Mutating a minibinder against a thiol:disulfide interchange protein

The target was a thiol:disulfide interchange protein from Alcaligenaceae.

Target sequence: MRLRLAGWLATAALISLPVYGVHAWAQQATTTESTEKVTIEQPGQGVKPQPQQDAVGVSETAAGNGVSAATATTAAVQKAFEKRFPEIDVGGVAPTPFAGLYEVQVGSDLLYVNADVDYILQGSLIDAKRRTDLTAERIDALSRVDFADLPLDIAIKQVKGDGSRVMAIFEDPNCGYCKQLHKTLNDVDNVTIYSFLFPILSPDSTTKARNIWCAEDKAEVWRDWMLRGKKPAEAECETPIEQSLALGRKLNVQGTPAIFFADGSRINGALPLNALKQKLDTLK

Starting minibinder: MSEKILEEYRKKLDEESLKLFDLAKEVYDERGEEGNLGVFYQALNLLANKREELGEKIFDFLSEIYEKYPEKFHPPSLKEIEKINKLVKKVEKR

In silico complex, binder last:
Amino acid sequence: MRLRLAGWLATAALISLPVYGVHAWAQQATTTESTEKVTIEQPGQGVKPQPQQDAVGVSETAAGNGVSAATATTAAVQKAFEKRFPEIDVGGVAPTPFAGLYEVQVGSDLLYVNADVDYILQGSLIDAKRRTDLTAERIDALSRVDFADLPLDIAIKQVKGDGSRVMAIFEDPNCGYCKQLHKTLNDVDNVTIYSFLFPILSPDSTTKARNIWCAEDKAEVWRDWMLRGKKPAEAECETPIEQSLALGRKLNVQGTPAIFFADGSRINGALPLNALKQKLDTLK
Amino acid sequence: MSEKILEEYRKKLDEESLKLFDLAKEVYDERGEEGNLGVFYQALNLLANKREELGEKIFDFLSEIYEKYPEKFHPPSLKEIEKINKLVKKVEKR
């Protein structure tokens, strides 16, 4: 299931993930708060002034005294957070455009707090003018993967056209949405596709993954199965399937398909054709 | 709305594919939350996995619906997949 479990239909990636982290985190924080479960469905997603830890838009706009005060304030907020929750590793603290609200990075989640860490807000921070989910943007930025670090030699490679745009997919042979993605990719040209076999849905997925990897023409057998339902012939060899499973866990792949692009971004789930083409066009 | 979409698309299938469609429809109806064609998609995909001679036709059929109504498709949760697998096995035995 993974891609559906990842909550992509929900709002996604951002919502489901914070709920799990915040629930466990809130219970650690106070037993009293966990009993309320007040706003589990209010996810918090995405502000990193991308642009750099140099805080180009935020800190420097605060000019002189403002820059010093903003830096001291985020450091004080982090210290207050760590004092109140010493068992939690904080990845960072950043200001938000909402005055008095600070972003706290906990693992792959974002939380929002006031300066004294008296209150914790879980949910999405929306830029009302742009109509954009700032929380989702931040979580996406924080979850980026350096594509060059992926072990492409343990993936099945398909090249279409000039292959100029690169993507990697963690996928299960019995995943319907993975098959849908490959059907959509039939109408896309000039891509190189690396498929990491990630058999998590059933024991049959593992058997198919082995048979596909051990085939003489892995890419042909993979396409025949995913696009046409042609069952792969029995074959045995040493496979990298365990390595792909470990890699997917390291990258927090919680469902299939999980798509990684050359710019370090990721998408969980299949995309309609127009959205996929649009994304690939940004990857020059 | 999803029911009407399925009724319209049902008319496009040949007799062999209709048998699988109707089984997947049973799983969708019994499993489900109306409006989520993702349940139907996964059920039909599983049934087609066992009928290799129909595979490409069924996958093209599912892809056509998905591309026209992508907002109707939400991936089933792991718990929902387990129930779908169980129901698919049940309907296959009949």

All structures here were modeled, and every statement about binding is a prediction drawn from those models, not a measurement.

The first candidate combined N49E and P75F, and its predicted affinity was lower than that of the starting design. Binder Asn49, in helix 3, had hydrogen-bonded to target Asn174 and Lys179 and rested against Trp225, while the binder's loop residue Pro75 had lain against target Tyr177. The mutant could not be placed reliably on the target, and the loss could not be assigned to either change. The starting design remained the current lead.

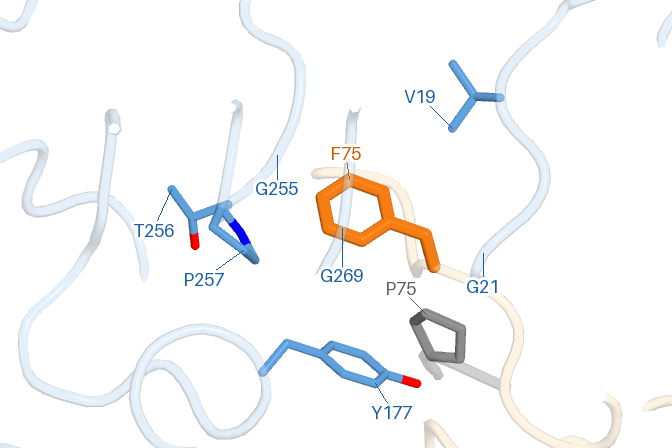
P75F near target Tyr177, Gly255 and Gly269, with the old side chain in gray, the new one in orange and target residues in blue. Throughout, dashed lines are the polar contacts of just the one model drawn; only those that persist from model to model count as bonds in the text.

With N49E alone, computed binding went down. The mutation replaced an amide that can donate hydrogen bonds with a carboxylate that can only accept them. This may have upset the bonding around target Asn174 in this background, although the modeled complex was too uncertain to show it.

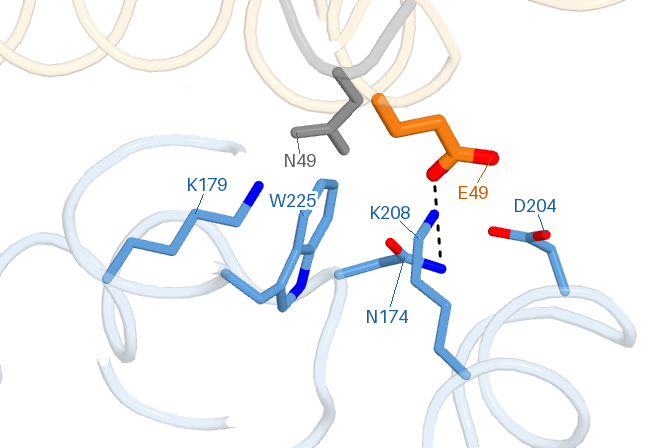
N49E among target Asn174, Lys179, Asp204, Lys208 and Trp225.

P75F by itself was predicted to be harmless, though no improvement. The phenylalanine kept the contact with target Tyr177 and also reached Gly269 and Ala270. The binder shifted, and its Asn49 gained a hydrogen bond to the backbone of target Asn174. These added contacts brought no net benefit, and the mutation was not kept.

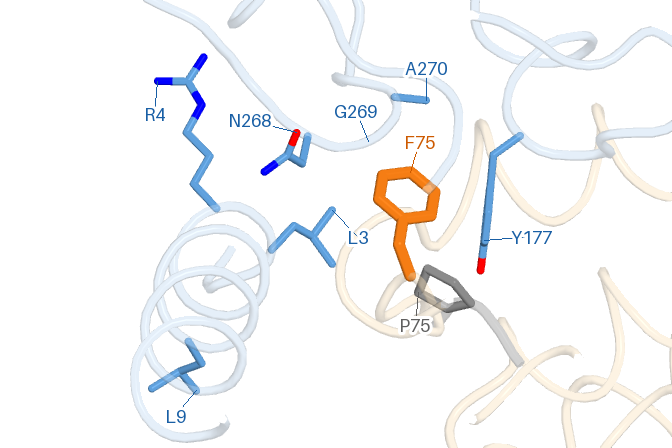
P75F beside target Tyr177, Asn268, Gly269 and Ala270.

Y66L, in helix 4, had a negative predicted effect. Binder Tyr66 had leaned against target Gln180, and no dependable arrangement emerged with leucine. A shorter, branched side chain plausibly could not replace the reach and flat face of the phenol ring.

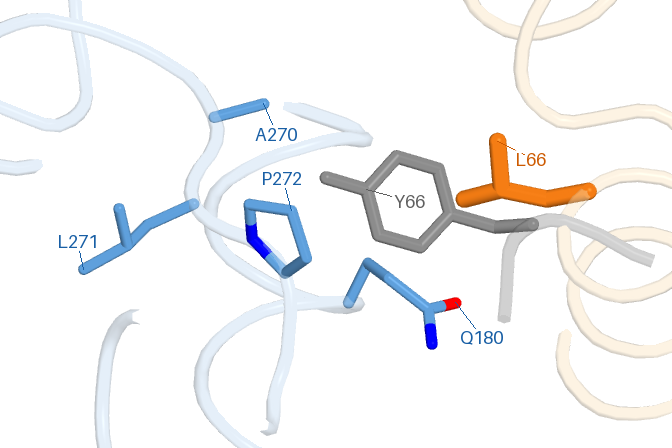
Y66L with target Gln180, Ala270, Leu271 and Pro272.

The next candidate, E52R, was predicted to be very harmful. Binder Glu52, in helix 4, had lain along target Lys231, forming a salt bridge with its side chain and a hydrogen bond to its backbone. The mutant's position was uncertain, but a likely explanation was that arginine turned an attraction into a repulsion between positive charges.

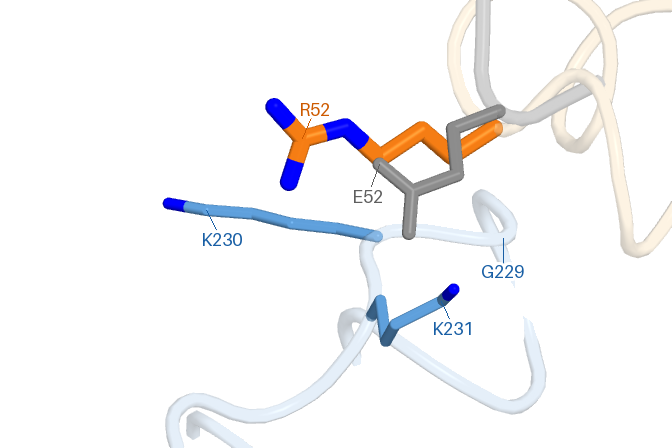
E52R laid onto the earlier design's pose, near target Gly229, Lys230 and Lys231.

Predicted affinity was lower with S63V. Binder Ser63, also in helix 4, had hydrogen-bonded to target Gln180 while sitting against Lys183. Valine is bulkier and has no hydroxyl, so it probably suited this polar spot less well, though its own contacts could not be established.

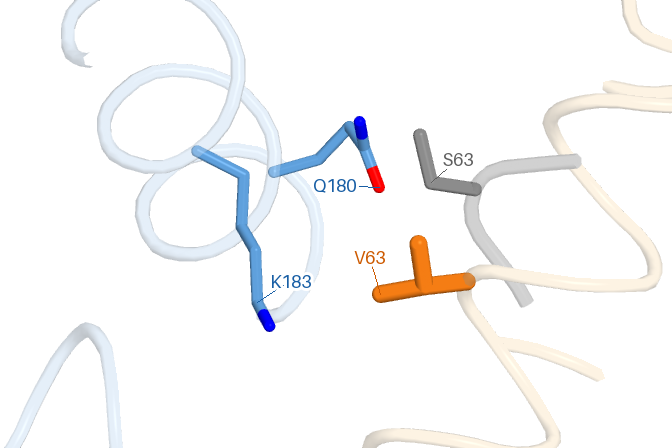
S63V next to target Gln180 and Lys183.

When N49E was paired with P76M, computed binding went up sharply. Binder Glu49 stayed against target Trp225 and formed salt bridges with Lys179 and Lys208, despite lying near the like charge of Asp204. In the binder's loop, Pro76 had made no steady contact, whereas Met76 settled against target Tyr177, taking over from binder Pro75. Binder Gln42 also gained a hydrogen bond to the backbone of target Asn174.

This candidate differed from the unfavorable N49E single mutant only by P76M, so the methionine made the difference when Glu49 was present. Its flexible, hydrophobic side chain may have fitted the aromatic ring well, and removing a proline may have freed the loop. P76M was never tried alone, which left open whether Glu49 added anything. Both mutations were carried forward in the new lead.

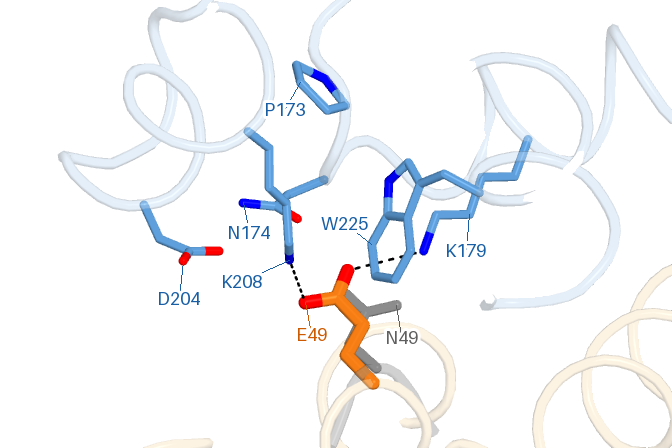
N49E surrounded by target Asn174, Lys179, Asp204, Lys208 and Trp225.

Adding E49P and F59Y to the current lead had a strongly negative predicted effect, and no trustworthy complex was obtained. Proline removed the charge that had paired with target Lys179 and Lys208, and it may have distorted helix 3. Binder Phe59, in helix 4, had nestled against target Lys179, Leu227 and Arg228, where an extra hydroxyl might have fitted poorly. Either mutation could have been responsible.

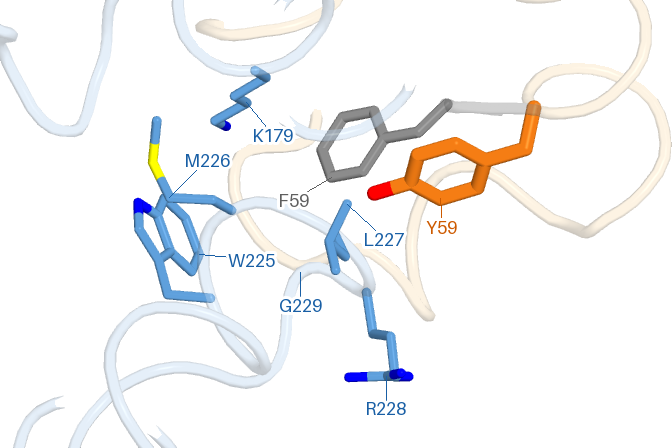
F59Y superimposed on the earlier design's pose, with target Lys179, Trp225, Leu227 and Arg228.

P75F was then tried in the current lead, where it was predicted to be harmful. Binder Pro75 now only grazed target Tyr177, and phenylalanine instead met Gly255 and Asn268. The binder moved: its Tyr66 lost a hydrogen bond to the backbone of target Ala270 and a contact with target Leu271, and its Glu67 lost a hydrogen bond to target Thr184. A mutation that had been neutral earlier thus appeared to gain local packing at the expense of helix 4.

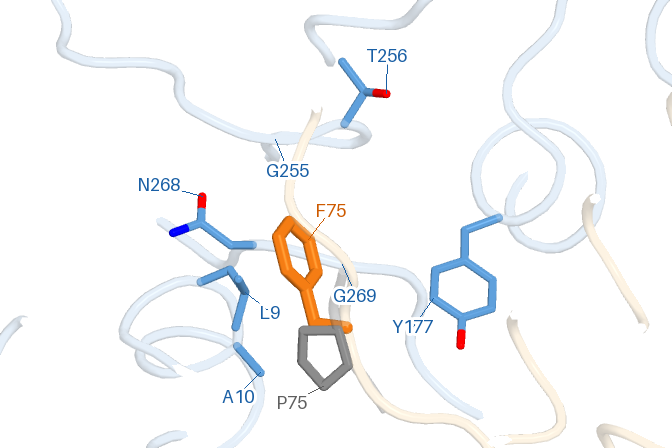
P75F near target Tyr177, Gly255 and Asn268, with the old binder laid onto the new pose.

A candidate carrying N45H and N85K had much lower predicted affinity. Binder Asn45, in helix 3, had fitted against target Gly176 and Lys179, hydrogen-bonding to that lysine and to the backbone of Asn174. Binder Asn85, in helix 5, had only brushed target Leu201. Disturbing the closely engaged Asn45 seemed the likelier cause, but the mutations were not separated and the mutant's placement was unreliable.

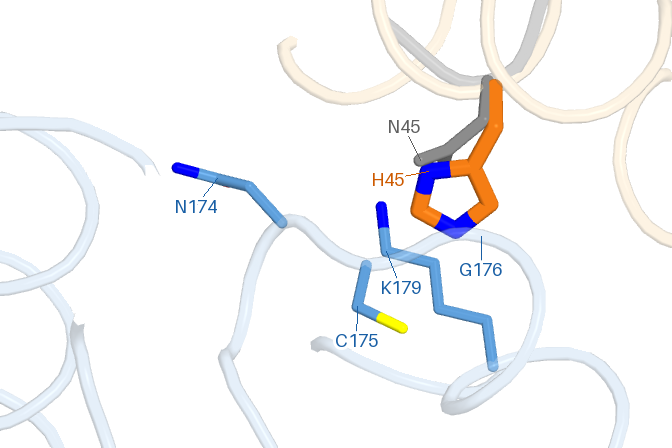
N45H overlaid on the earlier design's pose, beside target Asn174, Cys175, Gly176 and Lys179.

The predicted effect of I81F, in helix 5, was positive. Isoleucine had touched target Leu201, and the larger phenylalanine reached both Leu201 and Cys175, presumably covering this hydrophobic patch more fully. As the binder shifted, its Glu52 recovered the salt bridge with target Lys231, and its Leu78 formed a backbone-to-backbone hydrogen bond with target Gln254. In exchange, binder Tyr41 and Tyr66 lost their packing against target Gln180 and Leu271, respectively, and binder Glu67 lost its hydrogen bond to target Thr184. I81F joined N49E and P76M in the current lead.

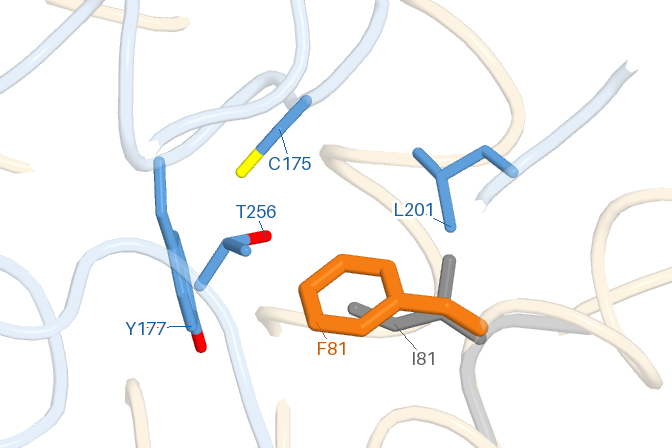
I81F with target Cys175, Tyr177, Leu201 and Thr256, the old binder superimposed on the new pose.

Computed binding went down steeply with Y66T. In the current lead, binder Tyr66 both lay against target Gln180 and hydrogen-bonded to the backbone of Ala270, whereas threonine scarcely reached Gln180. The binder changed position, separating its Pro70 from target Pro272 and its Phe81 from target Cys175. A hydroxyl on so short a side chain was apparently no substitute.

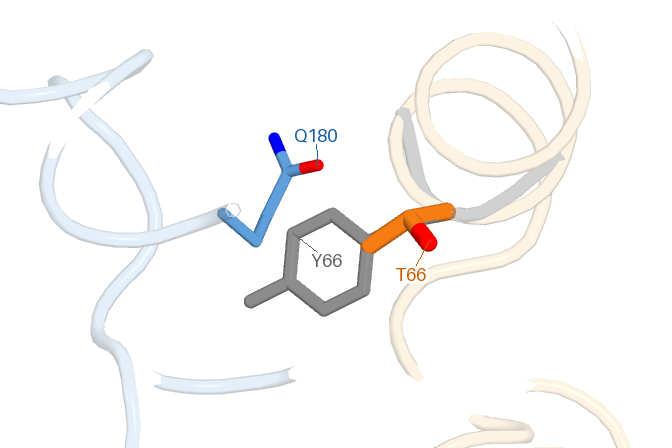
Y66T beside target Gln180, with the old binder laid onto the new pose.

Together, E49I and F59S were predicted to be highly harmful. Binder Ile49 touched target Asn174 but lacked the glutamate's salt bridge with Lys208 and its contact with Trp225. Binder Phe59 had spread across target Lys179, Gln180, Lys183 and Leu227, while serine made only a glancing contact with Lys179. The binder also shifted, and its Glu52 came away from target Lys231. Charge pairing and broad packing were lost at once, so their shares in the outcome remained unknown.

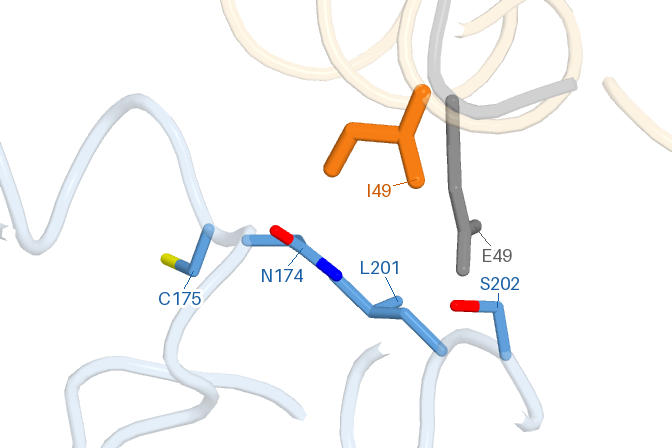
E49I near target Asn174, Cys175, Leu201 and Ser202, with the old binder overlaid on the new pose.

Y66Q gave far lower predicted affinity and no well-defined complex. Glutamine can form hydrogen bonds, but it probably could not span target Gln180 and the Ala270 backbone as tyrosine had. Leucine, threonine and glutamine had now all fared poorly here, suggesting that the position depended on a long, rigid aromatic side chain, perhaps with its hydroxyl as well.

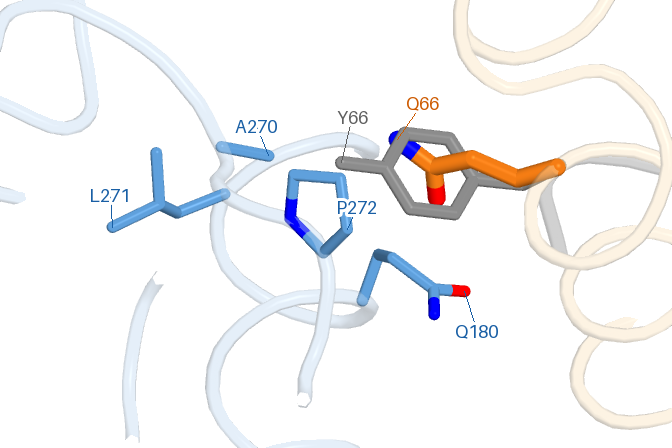
Y66Q among target Gln180, Ala270, Leu271 and Pro272.

E33Q left computed binding essentially unchanged. Neither glutamate nor glutamine at this binder loop position made lasting contact with the target. Binder Tyr41 regained its packing against target Gln180 without evident benefit, and the current lead was retained.

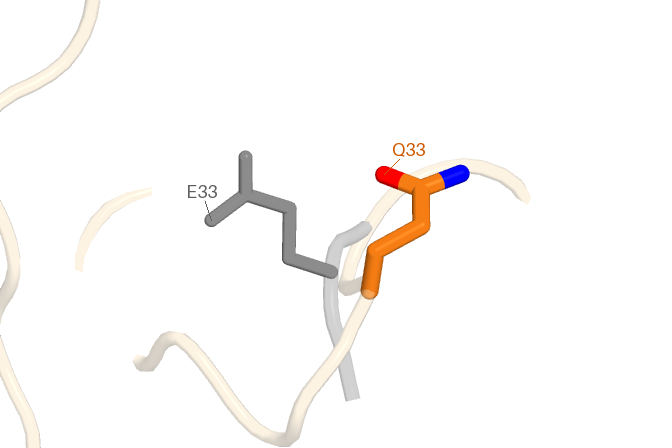
E33Q with the old binder laid onto the new pose and no target residue close enough to draw.

Reversing the same charge with E33R had a neutral predicted effect. Arginine likewise found no steady partner, while binder Tyr41 gained and binder Phe59 lost packing against target Gln180. Charge seemed to matter little at a position that did not engage the target, and Glu33 stayed.

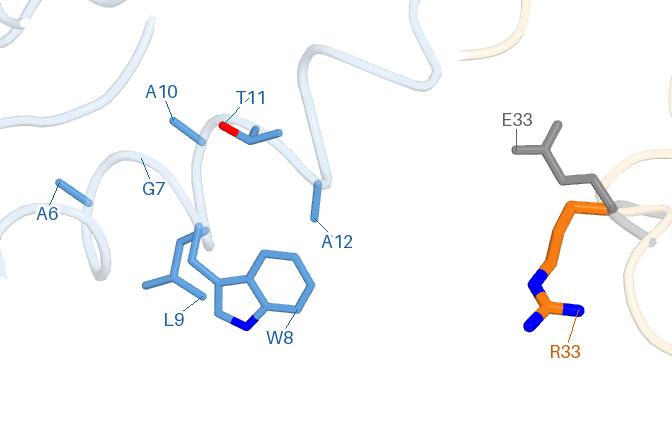
E33R with the target segment from Ala6 to Ala12.

For S63D, the predicted effect was strongly negative. Aspartate kept the serine's hydrogen bond to target Gln180 and its contact with Lys183, although the binder shifted and its Phe59 parted from target Gln180. These contacts did not explain so large a loss. Taken with the valine result, it suggested that the site preferred a very small, uncharged polar residue.

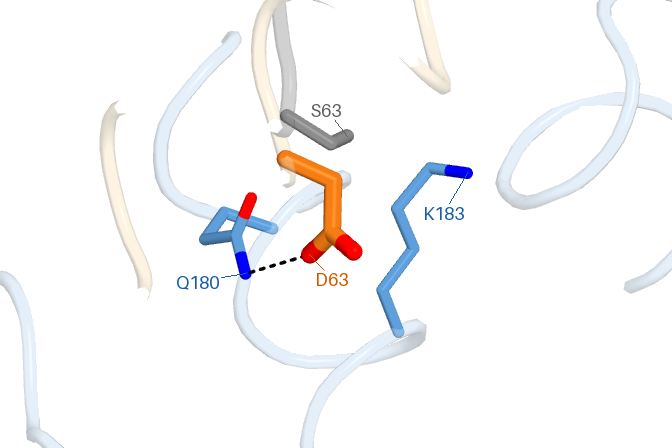
S63D alongside target Gln180 and Lys183.

The best design overall carried N49E, P76M and I81F. Its interface was modeled with confidence, and its predicted affinity was much higher than that of the starting design.

Final sequence: MSEKILEEYRKKLDEESLKLFDLAKEVYDERGEEGNLGVFYQALNLLAEKREELGEKIFDFLSEIYEKYPEKFHPMSLKEFEKINKLVKKVEKR

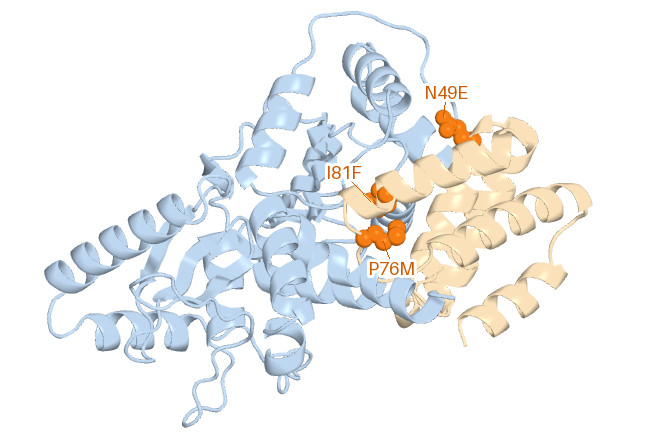
The final complex, with the target in pale blue, the binder in pale orange and the side chains changed by N49E, P76M and I81F as orange spheres.

Against this target, the predictions favored sizable hydrophobic side chains in the binder's loop and helix 5: methionine at position 76 against target Tyr177, and phenylalanine at 81 against target Cys175 and Leu201. In helix 4 they favored an acidic residue at 52 facing target Lys231, a small neutral serine at 63 beside target Gln180, and tyrosine at 66 reaching from target Gln180 to the Ala270 backbone. Less certainly, since the evidence came from paired mutations, they supported an amide at 45 for target Asn174 and Lys179 and a broad nonpolar ring at 59. Glutamate at 49, paired with target Lys208, was favored only in the company of Met76.

The predictions argued against reversing the charge at binder position 52, enlarging or charging Ser63, and removing the ring of Tyr66. They also disfavored phenylalanine at 75 once Glu49 and Met76 were in place, and offered no reward for changing the charge at 33, which had no steady partner on the target.